# Minibinder design against bacterial aspartate 1-decarboxylase

This site on bacterial aspartate 1-decarboxylase posed a problem of mixed chemistry. A short helix displayed small alanines beside polar side chains, and nearby strands set hydrophobic residues among charged ones. A binder had to cover the nonpolar surface while accommodating the polar groups around it.

Target sequence: MQEFMLKAKLHRATITHAELSYEGSLSIDQELMAAVGLREFERIHIYNINNGERFETYAIKAPGGSGTVGLNGAAARKGMVGDLIIIVSYCLVDAADLANYRPQIALLGSNNRIKEMIAG

Starting binder, 72 residues: RNVYLRNEKGQKVIVKDLRLLGYPDYAYAVFVQGEDGVDVHFAKSFDEAAARLRELGFTEEQIAEVRRRLSQ

Predicted starting complex, target first:
């Protein structure tokens, strides 16, 4: 039996840009993605703390060290620059593997720098 | 895969294996928890990650153990 589990979380990311003319996605600094084990094109869920919007999209890489968290396409209608969001992904884990399962979680601070890696 | 450590100053240190995540410029990352945030050091090889661990005060025996745990 498989359980649907939190895989990765970037908590309190700040939106740095919004672009309506691009395909629907979220651009994420690839160093942030790597820190929590997100892959390019992975399905992600976004929870906007400022306005309460919740939606799904996929992750695309932005330059490492840039601090970029960008709303693209239709996602740009779901928030604005400066909003705080929670970026999550989920995965299926066999129940037999759950005892040692740890999600990968980073709390972000100013300029989308990692404030804390929460024990995953 | 992650390996969790504490250095002599009590700082939490995490070594993360990135090789299977599809990031061509990164093989490992070393995370160092400070009071005001996390310093992240990306490495192209384990030898680069090991150099960072030496700077953080870890012994060659500890570093060899990290290598073993990440290769399993």
């Amino acid at each position: 039996m498989q359980e649907f589990m939190l895989k990765a979380k970037l908590h309190r990311a700040t939106i740095t840009h919004a672009e309506l003319s691009y395909e629907g996605s979220l651009s994420i600094d690839q160093e942030l993605m790597a820190a929590v084990g997100l892959r390019e094109f992975e399905r992600i869920h976004i929870y906007n703390i400022n306005n309460g919007e919740r939606f799904e999209t996929y992750a695309i890489k932005a330059p490492g060290g840039s601090g970029t968290v960008g709303l693209n396409g239709a996602a740009a209608r779901k928030g604005m620059v400066g909003d705080l969001i929670i970026i999550v992904s989920y995965c299926l884990v066999d129940a037999a593997d759950l005892a040692n399962y740890r999600p990968q979680i980073a709390l972000l601070g100013s300029n989308n720098r990692i404030k804390e890696m929460i024990a995953g | 895969r992650n390996v969790y450590l504490r250095n002599e100053k009590g700082q939490k240190v995490i070594v993360k294996d990135l090789r299977l995540l599809g990031y061509p410029d990164y093989a490992y990352a070393v995370f160092v928890q400070g009071e005001d945030g996390v310093d992240v050091h990306f490495a192209k090889s384990f030898d680069e990650a090991a150099a960072r661990l030496r700077e953080l005060g870890f012994t060659e025996e500890q570093i060899a153990e990290v290598r073993r745990r990440l290769s399993q």

All structures were predicted, and every binding outcome was computed from their interfaces rather than measured.

In the starting model, a binder loop and part of its sheet lay against the target helix around Ala34. Binder Val38 made backbone hydrogen bonding contact with target Ile114. Each mutant was built from the best design so far and compared with it.

## The binder loop beside the target helix

The first mutant combined L21S and P24D, and predicted binding was weaker. Binder Leu21 had rested against target Gly37, while Pro24 only grazed target Lys61. The mutant could not be placed reliably, so its contacts were unknown. Losing hydrophobic cover or proline's rigidity might have contributed.

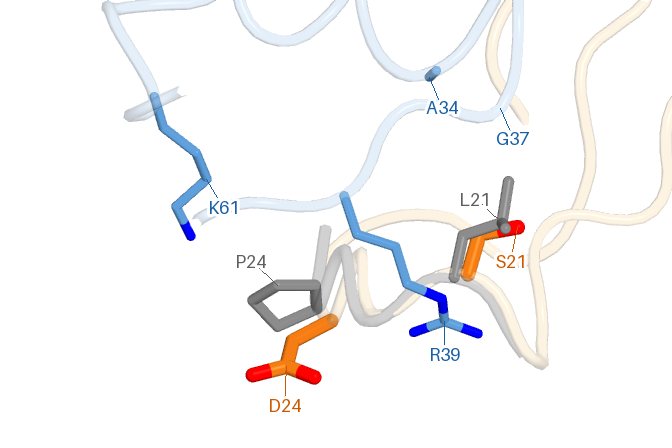
L21S and P24D near target Ala34, Gly37, Arg39 and Lys61, with old side chains gray, new ones orange and target residues blue. Throughout, dashed lines are the polar contacts of just the one model drawn; the description keeps to bonds found in a majority of the models.

L21G with Y23D was predicted to diminish binding sharply. Binder Tyr23 had lain against target Gln30, Ala34 and Lys61 and hydrogen-bonded to the Leu38 backbone. No dependable binding mode emerged, but stripping both the ring and the leucine plausibly left the loop little nonpolar surface to offer.

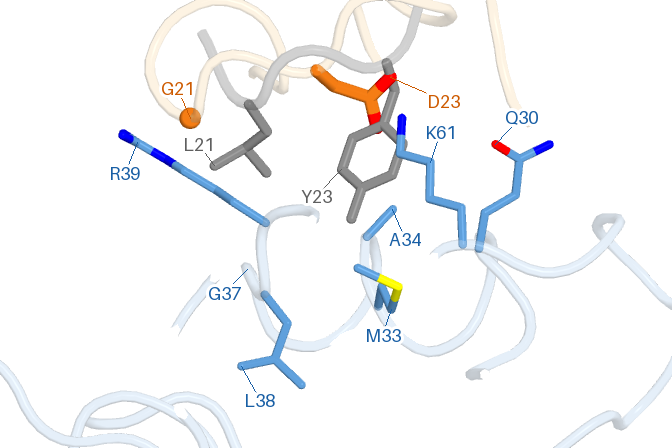
Y23D and L21G among target Gln30, Ala34, Gly37, Leu38 and Lys61.

For Y23W with Q33Y, the predicted effect was strongly negative. Binder Gln33, in the third strand, had hydrogen-bonded to the target Lys115 backbone and touched Glu116. The mutant's placement was uncertain. Tryptophan might have crowded the tyrosine's site, or Tyr33 might have lost the hydrogen bond; the two effects could not be separated.

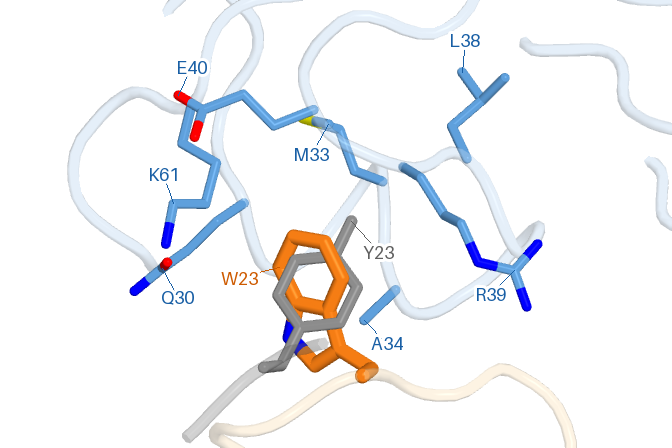
Y23W beside target Gln30, Met33, Ala34, Leu38 and Lys61.

Pairing L21I with E55K decreased predicted affinity. Isoleucine branches closer to the backbone than leucine and might have fitted differently against target Gly37. Binder Glu55, in the first helix, had no consistent target contact. Without a trustworthy model the cause stayed open, and the starting design remained the best so far.

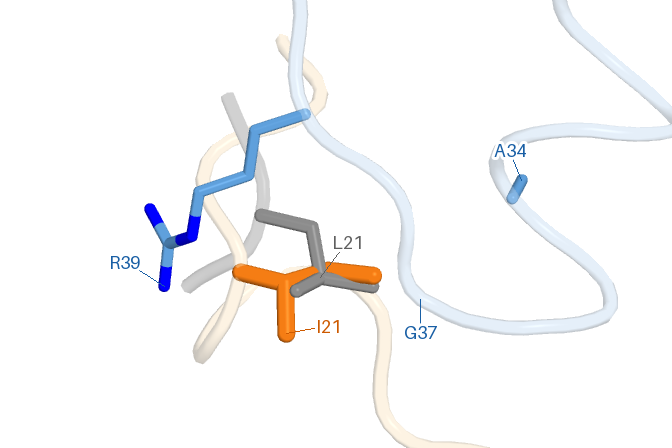
L21I near target Ala34, Gly37 and Arg39.

## Around the rim of the interface

G37F was predicted to boost binding. In its loop, binder Gly37 had only skimmed target Ile114 and Lys115, whereas phenylalanine lay against Arg113 and Lys115. Those long, positively charged side chains can suit an aromatic ring, which probably explained the gain. Binder Tyr26 also acquired a hydrogen bond to target Gln30. This mutant became the best design so far.

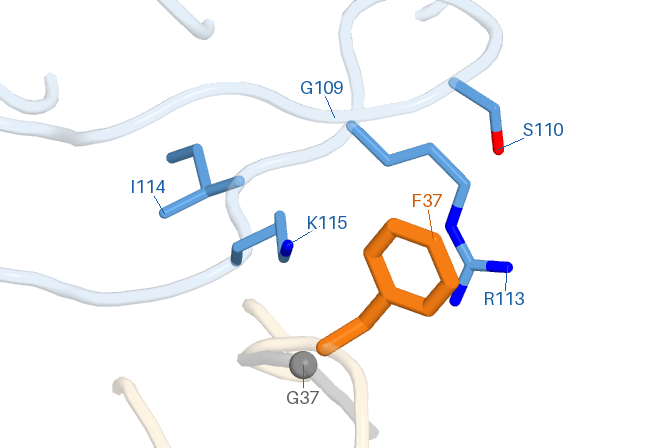
G37F beside target Arg113, Ile114 and Lys115.

With Y26L and Q62E, predicted affinity increased. Binder Tyr26 had touched and hydrogen-bonded to target Gln30 and Glu31, while leucine only brushed these and Ala34. Position 62, in the binder's second helix, had no consistent contact before or after. Elsewhere, binder Lys16 gained a hydrogen bond to the target Ala35 backbone and Leu21 reached target Ala34. The smaller residue might have let the binder settle differently, but neither substitution was tested alone. Both were carried forward.

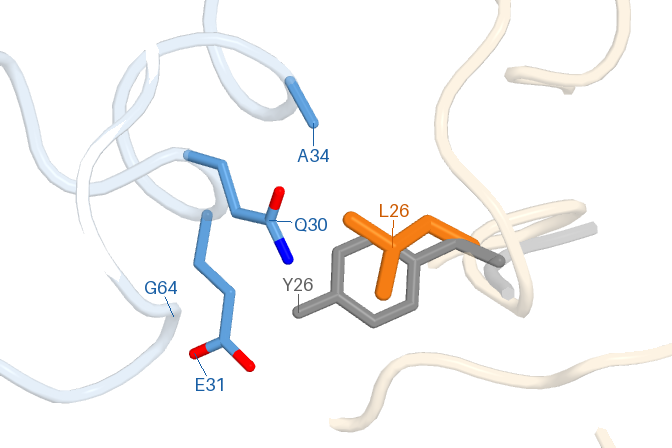
Y26L near target Gln30, Glu31 and Ala34.

N2I together with Y23F was expected to enhance affinity. In the binder's first strand, Ile2 sat against target Gln104, which Asn2 had by then only grazed. Phe23 kept the ring's contacts with target Gln30, Met33, Ala34 and Lys61 but gave up the hydrogen bond to Leu38, suggesting that the hydroxyl was dispensable. Binder Tyr4 also gained contact with target Gly120, including a backbone hydrogen bond. The credit could not be divided, and the pair entered the best design so far.

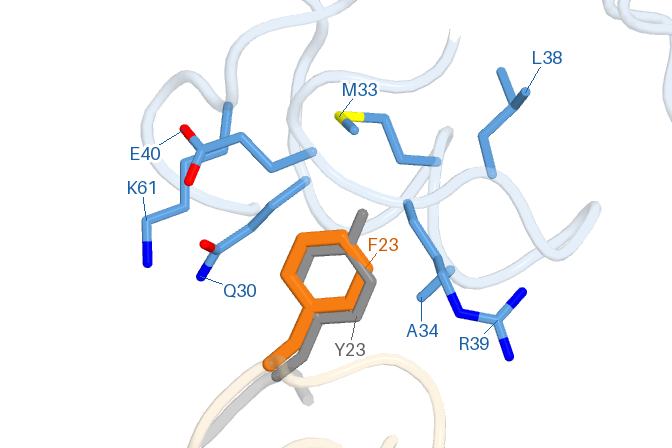
Y23F among target Gln30, Met33, Ala34, Leu38 and Lys61.

## The face of the binder sheet

The substitution F42M had a negative predicted effect. In the binder's fourth strand, methionine touched target Glu31 just as phenylalanine had. Contacts shifted elsewhere, with some gained but binder Leu21 leaving target Ala34, Gln33 leaving target Glu116, and Tyr4 losing its hydrogen bond. The rigid ring might have held the binder in position better than a flexible chain.

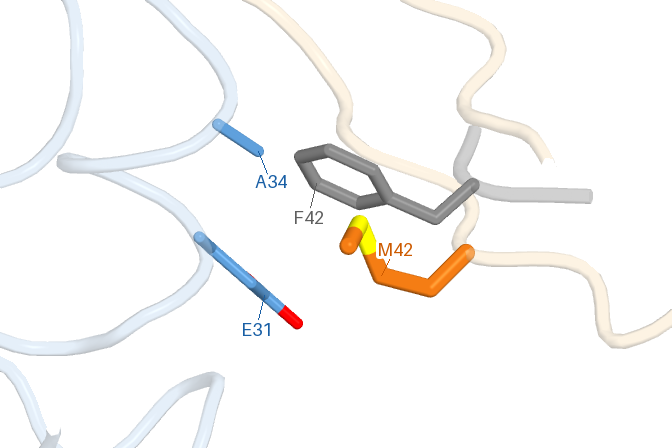
F42M next to target Glu31 and Ala34.

When F31V and F42N were combined, predicted binding was much weaker. Binder Phe31, in the third strand, had covered target Ala35 and Met117, but valine scarcely reached Met117. Asn42 kept contact with target Glu31 and added a hydrogen bond to it. That bond apparently could not make up for the loss of both rings.

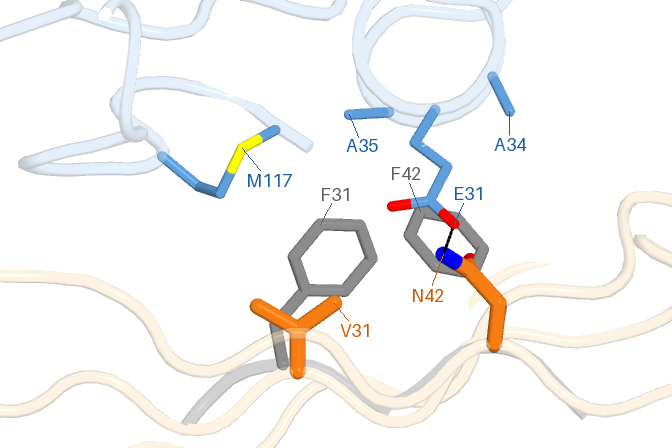
F31V and F42N facing target Glu31, Ala34, Ala35 and Met117.

Y4W was expected to reduce affinity. In the binder's first strand, Tyr4 had touched target Gly120 and hydrogen-bonded to its backbone, while tryptophan lay against Ala119 instead. The larger ring, lacking a hydroxyl, seemed a poorer match for the end of the target chain.

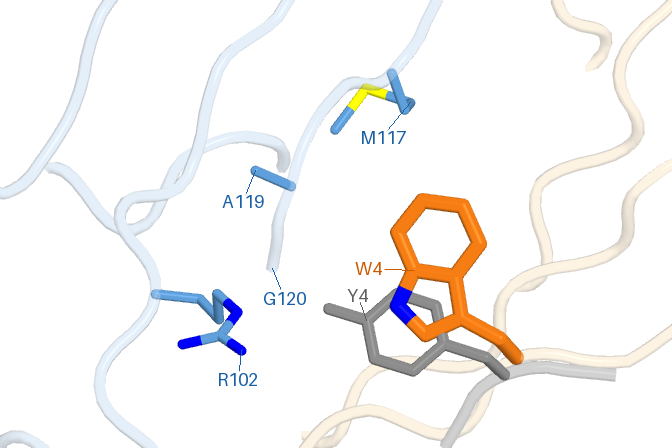
Y4W near target Met117, Ala119 and Gly120.

K16D greatly decreased predicted affinity. Binder Lys16, in the second strand, had hydrogen-bonded to both target Gln104 and the Ala35 backbone. Aspartate kept only the Gln104 bond, and binder Tyr4 slipped from target Gly120 to Ala119. Backbone carbonyls at a helix's C-terminal end favor positively charged donors, so a short, negative side chain was probably ill suited here.

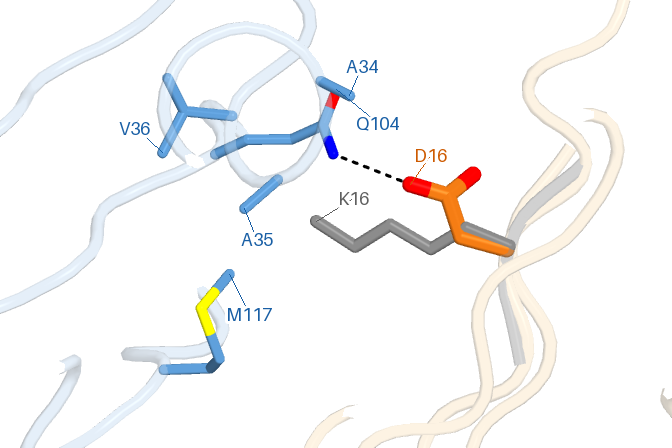
K16D beside target Ala35, Val36 and Gln104.

F31M left predicted affinity essentially unchanged. Methionine retained contact with target Met117 but not Ala35. Binder Ile14 newly touched target Gly120 and Phe42 reached target Ala34, perhaps offsetting that loss and the loss of Tyr4's hydrogen bond. A long hydrophobic side chain appeared sufficient, although Phe31 stayed in the best design so far.

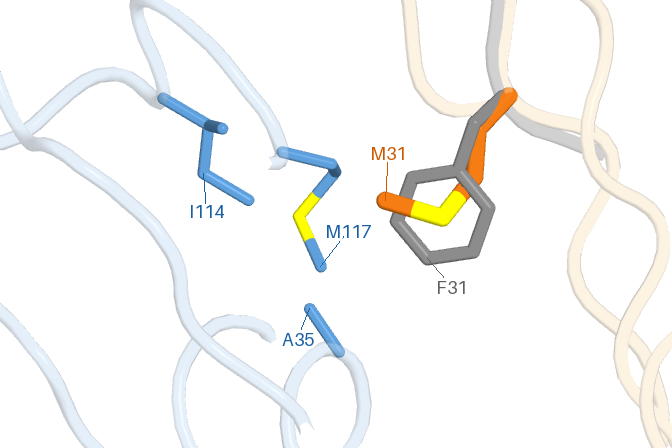
F31M facing target Ala35, Ile114 and Met117.

## Around target Ala34 and Glu31

For L18R, predicted binding was far weaker. Leucine at this binder loop position had rested on target Ala34. Arginine kept that contact and added hydrogen bonds to target Gln104 and the Ala34 and Ala35 backbones, while binder Tyr4 lost its hydrogen bond. The contacts alone did not explain so large a drop. Partly burying a charge near binder Lys16 might have cost more than the new bonds returned.

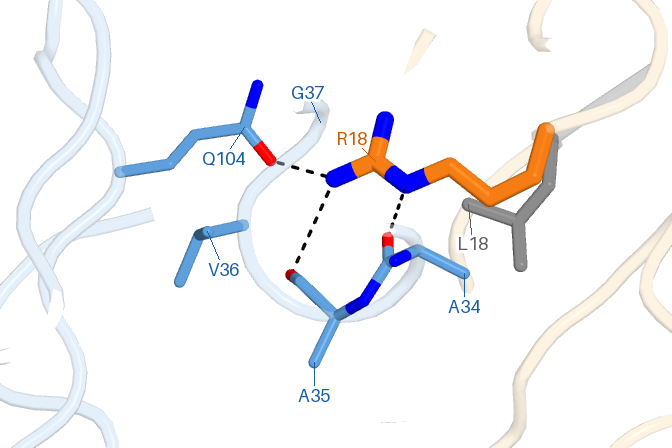
L18R near target Ala34, Ala35, Val36 and Gln104.

The mutant carrying L18M and L20R was predicted to diminish binding. Binder Met18 still touched target Ala34, and Arg20 hydrogen-bonded through its backbone to target Arg39, which Leu20 had only skimmed. However, binder Lys12 lost its hydrogen bond to the target Met117 backbone, and Tyr4 loosened from target Gly120. Methionine's flexibility or repulsion between the arginines might have contributed.

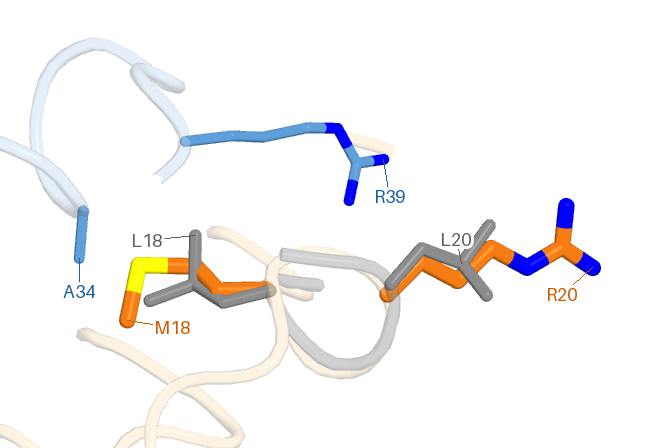
L18M and L20R beside target Ala34 and Arg39.

F23V with F42L had a large negative predicted effect. Binder Phe23 had spanned target Gln30, Met33, Ala34 and Lys61, whereas valine only brushed Gln30. Leu42 maintained contact with target Glu31, but binder Leu21 and Gln33 lost packing contacts, as they had with F42M. Valine was probably too small for its site, although the change at position 42 could also have contributed.

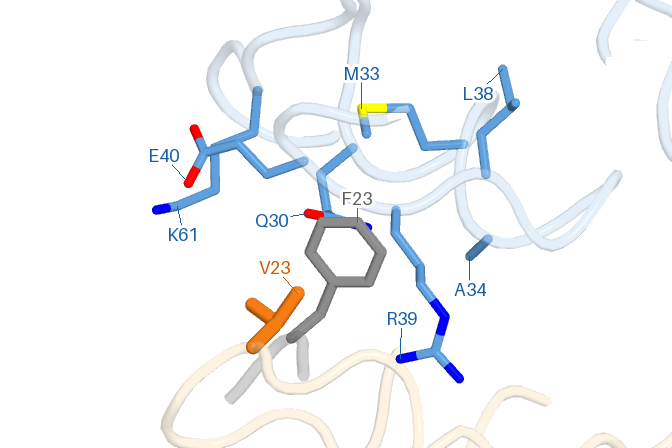
F23V among target Gln30, Met33, Ala34 and Lys61.

Combining F23R and F42H was expected to reduce affinity severely. Binder Arg23 hydrogen-bonded to the target Leu38 backbone but, of the ring's former partners, kept only Ala34. His42 still touched target Glu31, while binder Tyr4 and Lys12 lost their hydrogen bonds to the target backbone. Polar replacements seemed unable to reproduce the fit of the phenylalanines, and a charge near target Lys61 might have added a penalty.

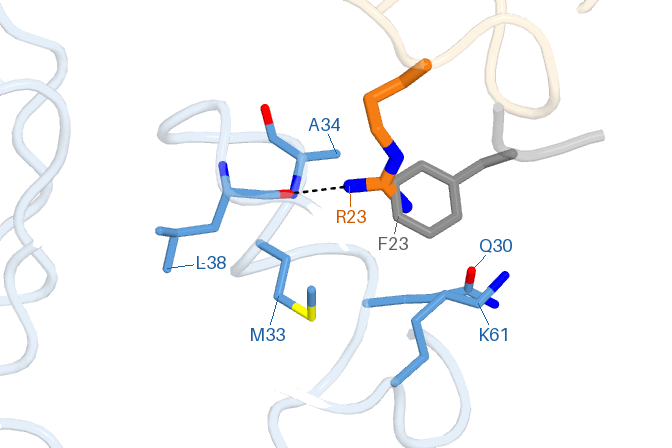
F23R near target Gln30, Met33, Ala34, Leu38 and Lys61, with the old binder overlaid on the new pose.

## What the target wants from a binder

The best design overall carried N2I, Y23F, Y26L, G37F and Q62E. Its predicted binding was far stronger than that of the starting design, and its interface was modelled with confidence.

Final binder: RIVYLRNEKGQKVIVKDLRLLGFPDLAYAVFVQGEDFVDVHFAKSFDEAAARLRELGFTEEEIAEVRRRLSQ

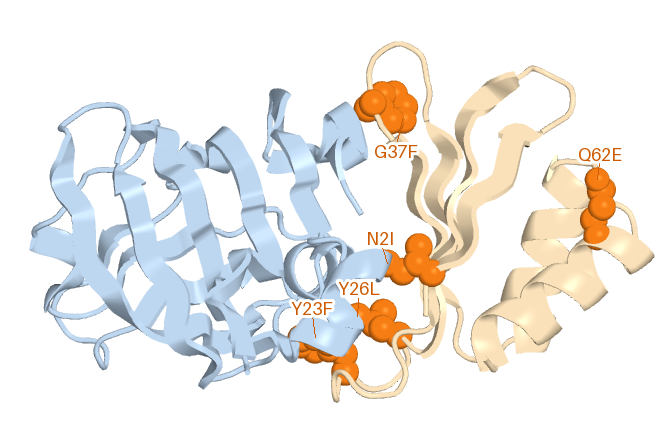
The final complex, with the target pale blue, the binder pale orange and side chains that differ from the start as orange spheres.

The predictions favored nonpolar cover over the target helix. This came from binder leucines at positions 18 and 21 around target Ala34, a phenyl ring at 23 across target Gln30, Met33, Ala34 and Lys61, and phenylalanine at 42 against target Glu31. Binder position 31 accepted phenylalanine or methionine against target Met117. Phenylalanine at binder position 37 helped on its own, although it was not among the final model's steady contacts. Binder Ile2 and Leu26 were favored only as members of pairs.

Among polar contacts, the predictions favored binder Lys16 bridging target Ala35 and Gln104, and Tyr4 reaching target Gly120. Binder Lys12, Gln33 and Val38 bonded to the backbone of target Met117, Lys115 and Ile114 respectively, though their roles were not isolated.

The predictions disfavored aspartate at binder position 16, arginine at 18, tryptophan at 4 and methionine at 42. Mutants with small, charged or oversized residues at 23 also fared poorly, always alongside another substitution. Added hydrogen bonds did not rescue predicted binding when hydrophobic side chains facing the helix were replaced with polar ones.